A phenylalanine sat in a loop of our target, with leucines and isoleucines nearby and a histidine and an arginine among the polar residues of the site. The target was a von Hippel-Lindau disease tumour suppressor beta domain-containing protein from Cyanophyceae, possibly just one domain of it, and the binder was a nanobody. Every structure and binding outcome here came from computation, and none was measured.

The target sequence: MSLKNCFWTSAVILGTFATLMPVPVLAQKKHPAEEIGIRSVNGNLSTSITFVNNRQQIVKVQWLDYRGKRKFYKTLSPSEQYDQQTYLTHPWLITDTSNNSLYLFFPDAQPRTIEIQ

The starting nanobody: QVQLVESGGGLVQAGGSLRLSCAASRSISNVYAMGWYRQAPGKQRELVADIVYGDFTRYADSVKGRFTIARDNAKNTAYLQMNSLKPEDTAVYYCNALILGRRVELLWGQGTQVTVSS

A model of the two together, with the target as the first chain:
Amino acid sequence: MSLKNCFWTSAVILGTFATLMPVPVLAQKKHPAEEIGIRSVNGNLSTSITFVNNRQQIVKVQWLDYRGKRKFYKTLSPSEQYDQQTYLTHPWLITDTSNNSLYLFFPDAQPRTIEIQ
Amino acid sequence: QVQLVESGGGLVQAGGSLRLSCAASRSISNVYAMGWYRQAPGKQRELVADIVYGDFTRYADSVKGRFTIARDNAKNTAYLQMNSLKPEDTAVYYCNALILGRRVELLWGQGTQVTVSS
Repeated sequence: MSLKNCFWTSAVILGTFATLMPVPVLAQKKHPAEEIGIRSVNGNLSTSITFVNNRQQIVKVQWLDYRGKRKFYKTLSPSEQYDQQTYLTHPWLITDTSNNSLYLFFPDAQPRTIEIQ
Repeated sequence: QVQLVESGGGLVQAGGSLRLSCAASRSISNVYAMGWYRQAPGKQRELVADIVYGDFTRYADSVKGRFTIARDNAKNTAYLQMNSLKPEDTAVYYCNALILGRRVELLWGQGTQVTVSS
């Protein structure tokens, strides 16, 4: 785990010492499918998802791209709804504001409403 | 509950071949992806190959050109053809499957031992 190396130094008399102190990086909780590299693959069936945040907390809607990396799309407040065009073969990840995974969904061939609870 | 069962492991001399199979214990539908992973003693489990919807395949660099993954979609069975085996391929090989439904479900098999002697 690396950290940015521009930390302040705690050494009072060190002249120009830059103290490289590892800062613990909080591990983001991945969905198990992310750990095995599930990703979007090219498809020819356009569809849509309507996300409805039925939680009391804010959630983030993220696309898993063709390399399985998260791409942020939208923050949803409680009760907020969001329409997203997508493709049948494209997984979508829901996280909390700390980017811990909560759910992963695939679209259906017909428009799908997903209530996040 | 559905379980994945690996078969085809064993002991083989370097340069030899093995074919692994992975089948579900019951009929399953909506299998999006199947894959093979391996774990050697003292090592972390690593991807060997997977095959995703529409026959999109991926291979670890260490096995490209030697291993081939295939899937029989009618039987939801994955196969791993392993040619030109090396002692470094010695590991427990695990199958997995990602199943779509109301919830995405990831299943793992219990593994099959592959031992390649020099």

Numbering ran straight along each chain, with no antibody scheme. That phenylalanine was the target's Phe106, and the nanobody initially met it with Tyr32 of CDR1 and Leu98, Leu100 and Val104 of CDR3. In CDR2, the binder's Asp50 formed a salt bridge with target Arg39. A script chose the edits, all in the binder, and each mutant was built on and compared with the current lead, beginning with this design.

## Mutant 1: Y32M+V104D

Y32M+V104D was predicted to bind far more tightly, and became the current lead. In CDR3, Val104 had rested against the target's Leu104 and Phe106; the aspartate instead hydrogen-bonded to target His31 and the Leu104 backbone. In CDR1, methionine kept the tyrosine's contact with target Phe106 but gave up Ile38 and the backbone bonds to Arg39 and Thr89. The pose shifted, breaking the salt bridge and bringing CDR2 against target Ile38 and Phe106. The new polar anchor may have helped, but neither edit was isolated.

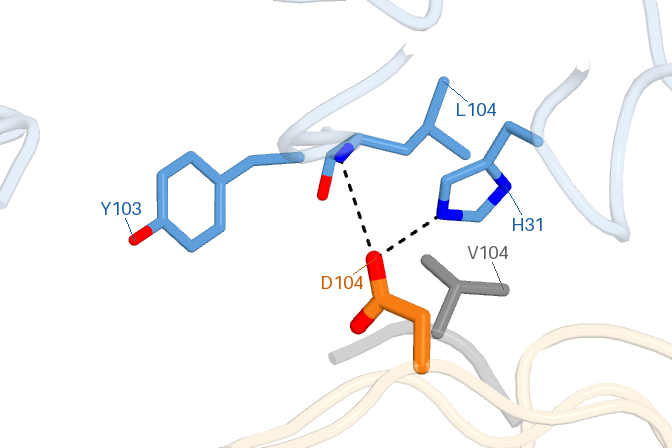
V104D near target His31, Tyr103 and Leu104, with the old binder laid onto the new pose (old side chain gray, new orange, target blue). The close-ups each come from a single predicted structure, whose polar contacts are dashed; a bond that most other predictions lack is treated as absent in the text.

## Mutant 2: D50I+L100F

D50I+L100F was expected to reduce affinity, so we kept the lead. Isoleucine at CDR2 position 50 leaned on target Ile36, which the aspartate had only grazed. Phenylalanine in CDR3 met the same target residues as Leu100 had, Leu104 and Phe106. Meanwhile, binder Arg58 lost its bond to the target's Ile36 backbone, and binder Tyr53 left target Thr89. Extra hydrophobic bulk apparently did not make a better fit.

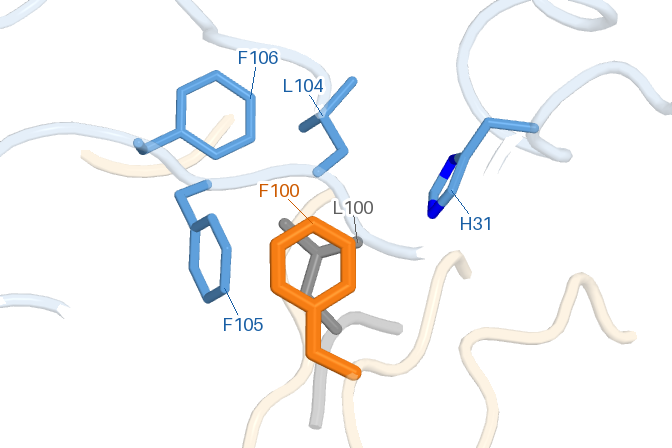
L100F beside target His31, Leu104 and Phe106.

## Mutant 3: Y53I+R58Q

With Y53I+R58Q, both in CDR2, predicted binding was weaker, and the pair was dropped. Tyr53 had touched target Phe106 and bonded to the Thr89 backbone; isoleucine kept only Phe106. Glutamine removed a positive charge near target Arg39, but also lost Arg58's bonds to the target backbone at Ile36 and Gly37. The missing bonds may have outweighed any relief from repulsion.

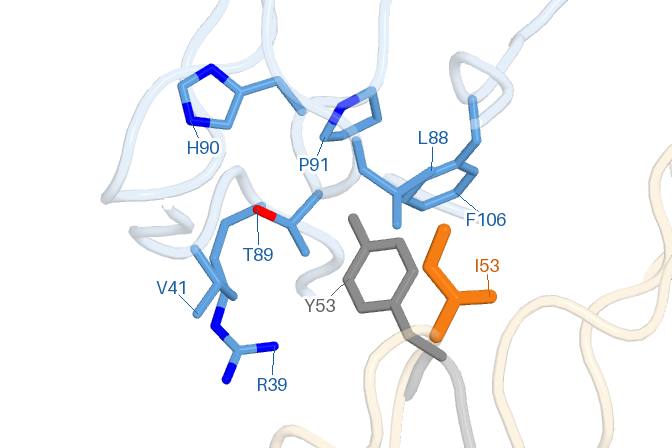
Y53I with target Leu88, Thr89 and Phe106.

## Mutant 4: R102H

R102H left predicted affinity about the same, and the lead stood. Neither arginine nor histidine at this CDR3 position made lasting contact with the target, which probably explained the indifference.

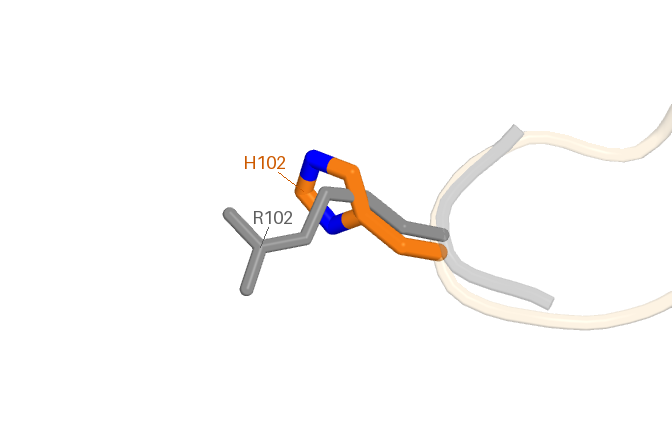
R102H, with no target residue close enough to be drawn.

## Mutant 5: M32Y+D104A

M32Y+D104A was predicted to bind more weakly and was set aside. The restored tyrosine regained its bond to the target's Thr89 backbone. Alanine stayed against target Leu104, bonding backbone to backbone, but could not reproduce the aspartate's bond to His31. The pose shifted, and binder Val52 and Tyr53 left target Ile38 and Phe106, respectively. This supported the methionine and aspartate as a pair without separating them.

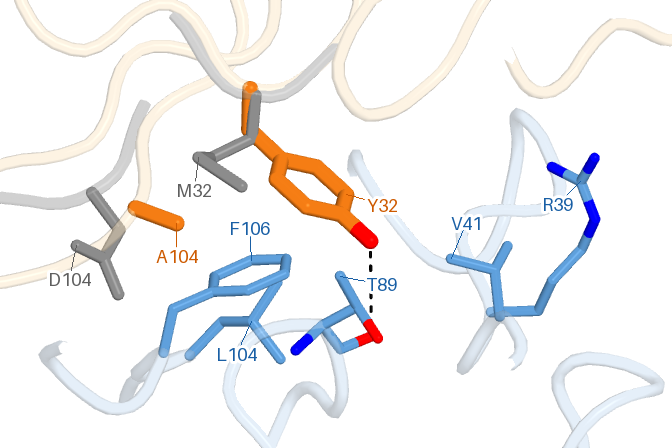
D104A and M32Y near target Thr89, Leu104 and Phe106, with the old binder laid onto the new pose.

## Mutant 6: D50Q+L106V

D50Q+L106V was expected to enhance affinity, and both edits entered the current lead. Where Asp50 had hardly reached target Ile36, the longer, neutral glutamine hydrogen-bonded to its backbone. In CDR3, valine kept the leucine's contact with target Ile36 and added Pro32. The binder's framework Tyr37 also regained a bond to the Ile36 backbone. Either edit could have improved the fit around this short target helix.

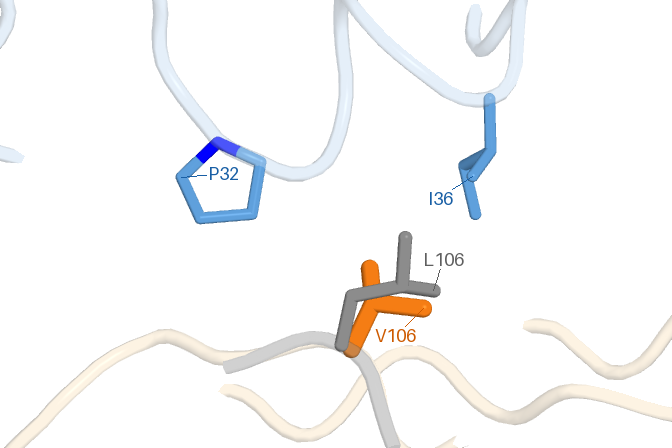
L106V against target Pro32 and Ile36.

## Mutant 7: Q50V+F56D

Predicted binding became far weaker with Q50V+F56D, and we discarded it. No reliable pose emerged, so the new contacts were unknown. Valine could not supply Gln50's side-chain bond to target Ile36, and aspartate put a charge where Phe56 of CDR2 had covered target Val41 and Thr89. Either could have been costly.

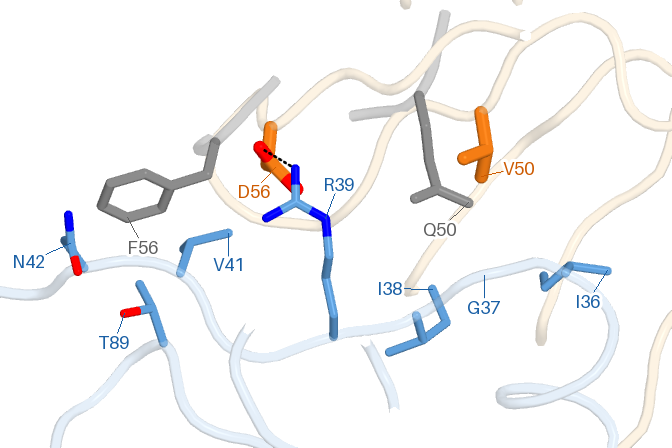
F56D and Q50V with target Ile36, Val41 and Thr89.

## Mutant 8: Y53R+R58Q

Y53R+R58Q was predicted to bind about as tightly as the current lead, which stayed. By now Tyr53 lay against target Leu88 and Phe106 and bonded to the Pro107 backbone. Arginine preserved all this and added a bond to the Leu88 backbone, suggesting that a long chain ending in hydrogen-bond donors could stand in for tyrosine. Gln58 traded the target's Gly37 backbone for a bond to Arg39. Losses elsewhere, including binder Asp104's bond to the target backbone, may have offset any gain.

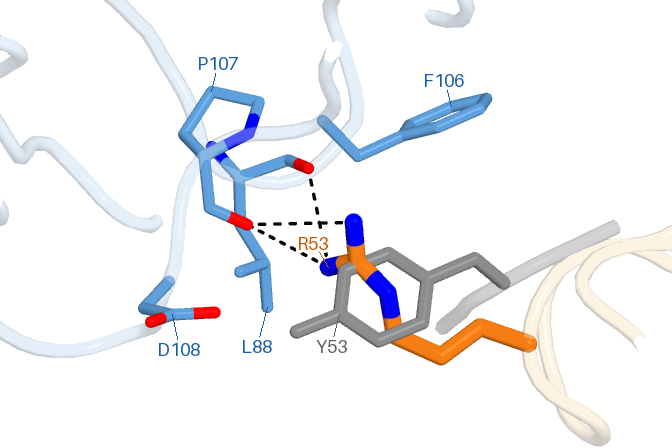
Y53R among target Leu88, Phe106, Pro107 and Asp108.

## Mutant 9: F56I

F56I alone was predicted to bind more tightly, and we carried it forward as the current lead. Isoleucine covered the same target residues as phenylalanine, Val41 and Thr89, while binder Arg58 stopped pressing against target Arg39. A compact, branched side chain may have suited this patch, though the contacts did not clearly explain the gain.

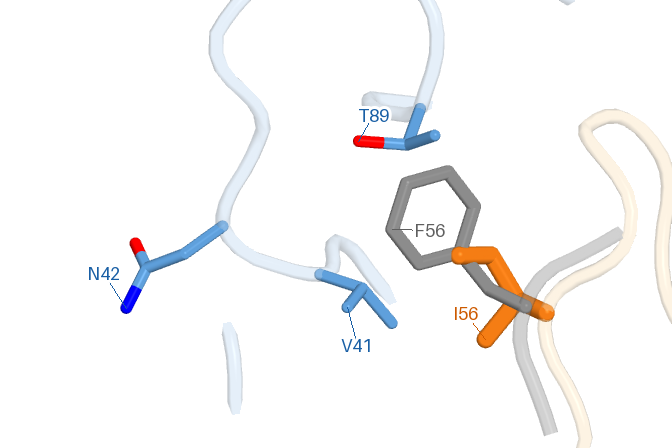
F56I beside target Val41, Asn42 and Thr89.

## Mutant 10: A33V

A33V was expected to reduce affinity sharply and was not kept. Ala33 of CDR1 had only brushed target Ile38. Valine made real contact, but binder Val52 and Leu98 both lost theirs with that same isoleucine. The larger residue seemed to crowd out its neighbours.

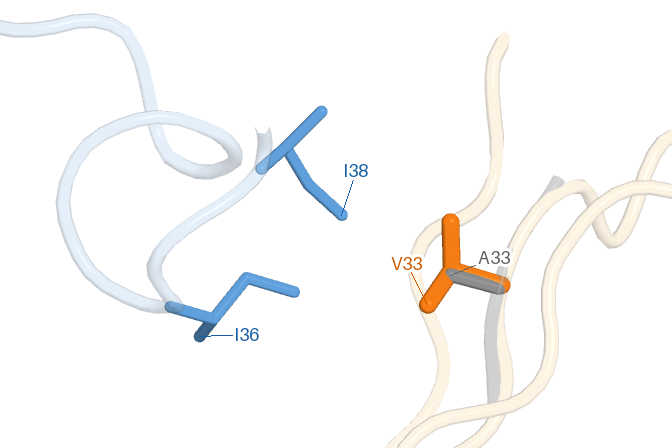
A33V near target Ile36 and Ile38.

## Mutant 11: M32Y+Y53E

For M32Y+Y53E, the prediction was much weaker binding, leaving the lead in place. Tyrosine at 32 still met target Phe106, but glutamate at 53 lost the hold on target Leu88, Phe106 and the Pro107 backbone. A carboxylate could not donate a hydrogen bond and may have been repelled by target Asp108, although the CDR1 edit could have shared the blame.

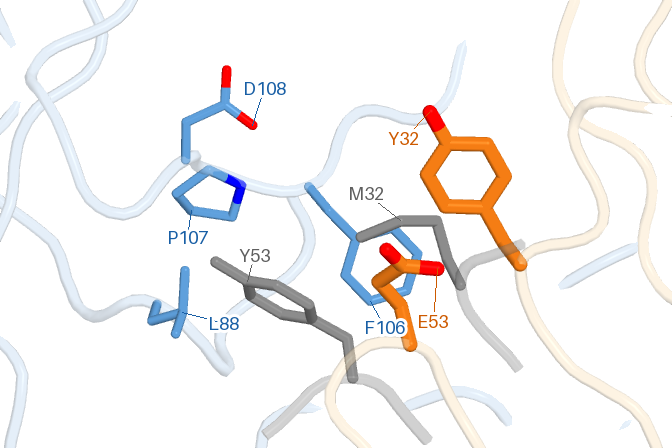
Y53E and M32Y with target Leu88, Phe106, Pro107 and Asp108.

## Mutant 12: Q50N+R58N

Q50N+R58N was predicted to bind far more weakly, and we moved on without it. Asparagine at 50 kept the amide but, being shorter, merely skimmed target Ile36, Gly37 and Ile38 and lost the backbone bond. Asn58 bonded to target Arg39 in place of the Gly37 backbone. Reach seemed to matter as much as polarity here.

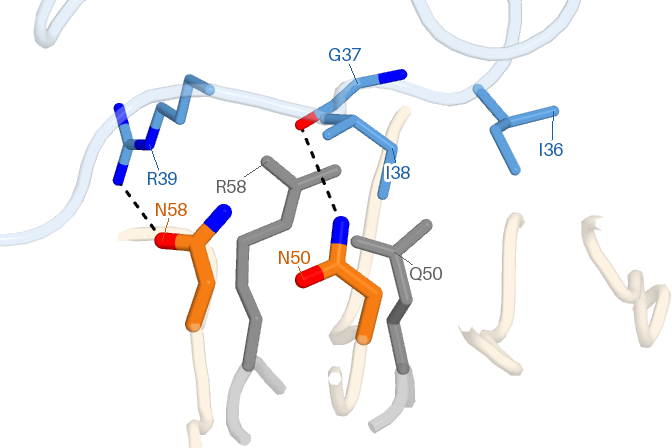
R58N and Q50N along target Ile36, Gly37, Ile38 and Arg39.

## Mutant 13: Y53H+D104L

A large drop in affinity was expected from Y53H+D104L, so the lead was unchanged. The complex could not be modelled with confidence. Leucine had no polar group to replace Asp104's bonds to target His31 and Leu104, and histidine may have been too short to span Tyr53's contacts.

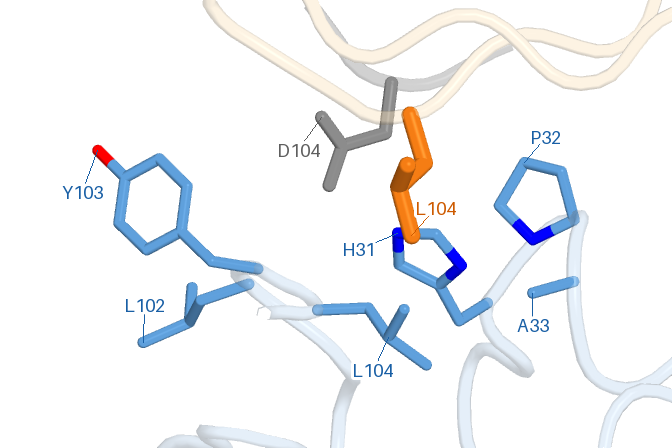
D104L near target His31, Tyr103 and Leu104, with the mutant laid onto the earlier design's pose.

## Mutant 14: L100S

L100S by itself made predicted binding much weaker and was rejected. Leu100 had lain across target Leu104 and Phe106, and the small, polar serine held neither. The loss spread to CDR2, where Val52 left target Ile38 and Tyr53 left target Leu88 and Pro107. This leucine therefore appeared to steady the wider interface.

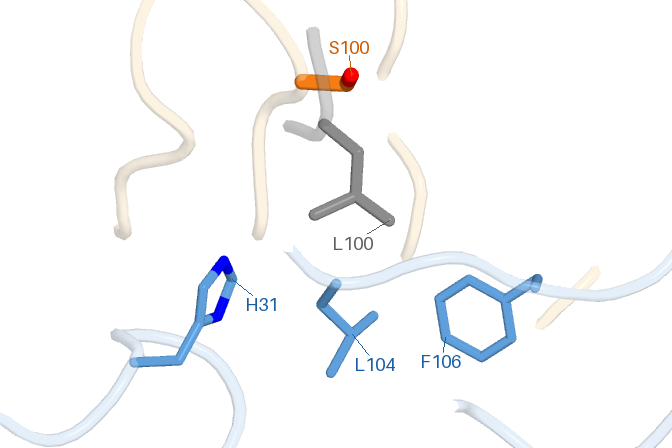
L100S with target His31, Leu104 and Phe106.

## Mutant 15: A33K+N96F

A33K+N96F was expected to reduce affinity greatly and went no further. Ala33 and CDR3's Asn96 had sat at the very edge of contact with target Ile38 and Ile36, respectively. Neither replacement engaged the target, and the nanobody adopted a different pose. There was probably too little room for one or both.

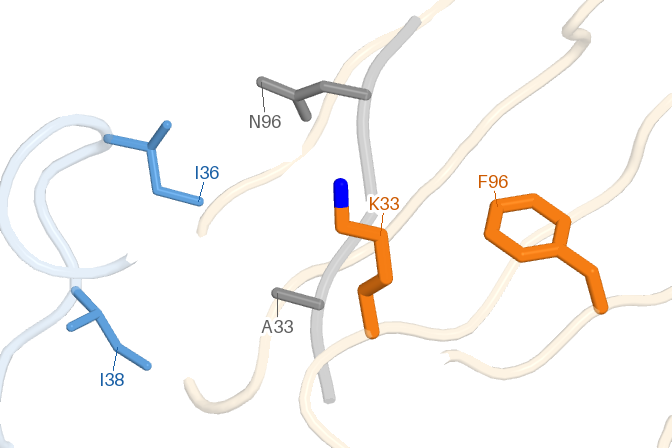
A33K and N96F with target Ile36 and Ile38.

## Mutant 16: R103P+D104V

The CDR3 pair R103P+D104V was predicted to bind much more weakly, and the lead remained. Position 103 made no persistent contact with either side chain, though proline could have altered the loop. Valine still touched target His31 but lost the aspartate's hydrogen bonds, and binder Val52 came away from target Ile38 and Phe106. Touching the histidine was apparently no substitute for bonding to it.

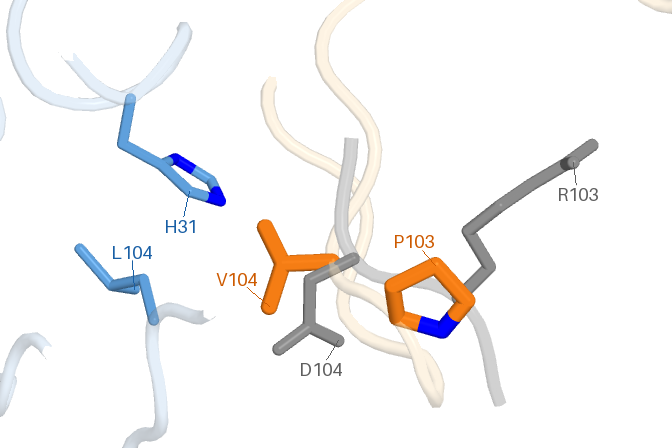
D104V and R103P near target His31 and Leu104, with the old binder laid onto the new pose.

## Mutant 17: V52N+Y53L

With V52N+Y53L, expected affinity fell steeply, and neither edit was retained. Val52 had nestled against target Ile38 and Phe106, whereas the polar asparagine only grazed Ile38 and Arg39. Leucine kept none of Tyr53's contacts. Together, the edits removed CDR2's hold on the target's phenylalanine, a likely source of the loss.

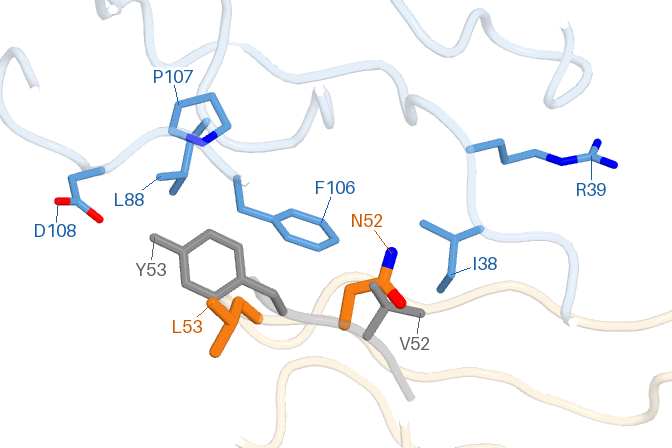
Y53L and V52N with target Ile38, Arg39, Leu88 and Phe106.

## Mutant 18: V52L+L98T

V52L+L98T was predicted to bind far more weakly, and we again kept the lead. There was no trustworthy pose to inspect. Binder Val52 and Leu98 had both touched target Ile38, with Leu98 also reaching target Ala33. Enlarging one while making the other smaller and polar may have spoiled that shared fit.

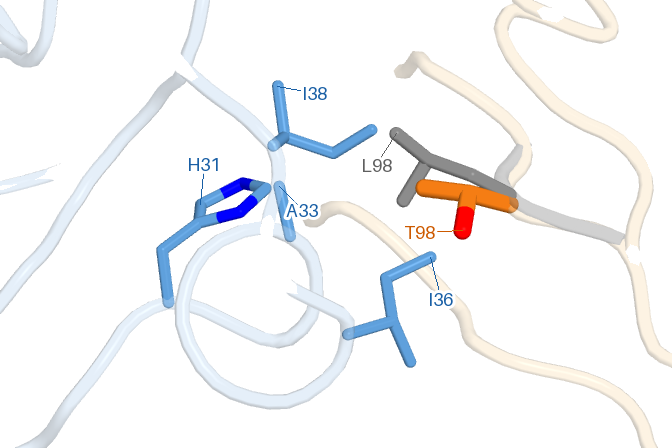
L98T near target Ala33, Ile36 and Ile38, with the mutant laid onto the earlier design's pose.

## Mutant 19: M32W+L100I

M32W+L100I was expected to reduce affinity by a wide margin and was not adopted. Both new residues still met target Phe106, but isoleucine lost the leucine's contact with target Leu104. Binder Val52 left target Ile38 and Phe106, and binder Asp104 lost its bond to the target backbone. Shape, beyond hydrophobicity alone, seemed to count around the phenylalanine.

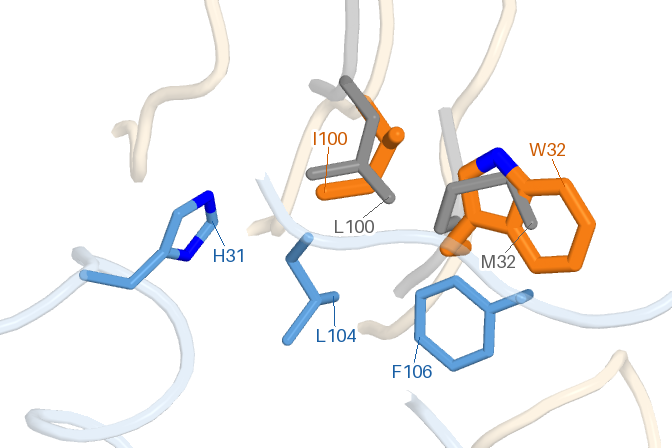
L100I and M32W with target His31, Leu104 and Phe106.

## The overall best design

Mutant 9 finished best, carrying Y32M+D50Q+F56I+V104D+L106V. It was predicted to bind far more tightly than the starting nanobody, with a confidently modelled interface.

Its sequence: QVQLVESGGGLVQAGGSLRLSCAASRSISNVMAMGWYRQAPGKQRELVAQIVYGDITRYADSVKGRFTIARDNAKNTAYLQMNSLKPEDTAVYYCNALILGRRDEVLWGQGTQVTVSS

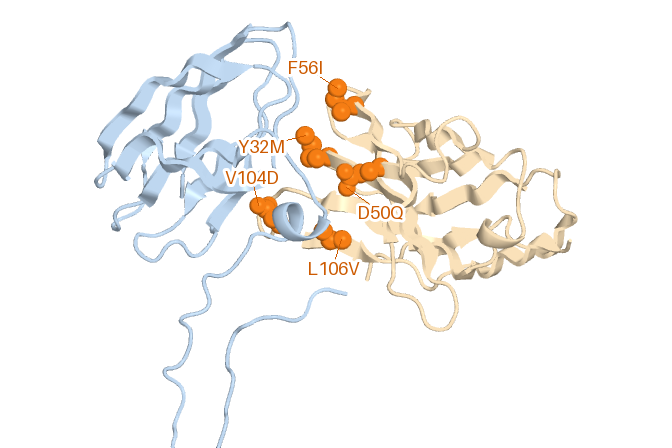
The final complex, with the target pale blue, the binder pale orange and side chains that differ from the start as orange spheres.

## What this target wanted

The predictions favored a closely fitted hydrophobic core. The binder's Met32, Val52, Tyr53 and Leu100 gathered around target Phe106, while its Val52 and Leu98 shared target Ile38. Branched aliphatic residues suited the flanks, with binder Ile56 on target Val41 and Thr89, and binder Val106 on target Pro32 and Ile36.

They also favored polar groups with the right reach: aspartate at binder position 104 for target His31 and the Leu104 backbone, glutamine at 50 for the target's Ile36 backbone, and a long hydrogen-bond donor at 53 for its Pro107 backbone. Binder Arg58 bonded to target Gly37, though glutamine there was tolerated alongside Arg53.

The clearest things to avoid, from single edits, were enlarging the binder's Ala33 and making its position 100 small and polar. Paired edits also argued, less directly, against aromatics at binder position 32, acids at 53 or 56, and nonpolar residues at 104. Throughout, a new contact seemed worth little if it displaced the neighbours already holding the target.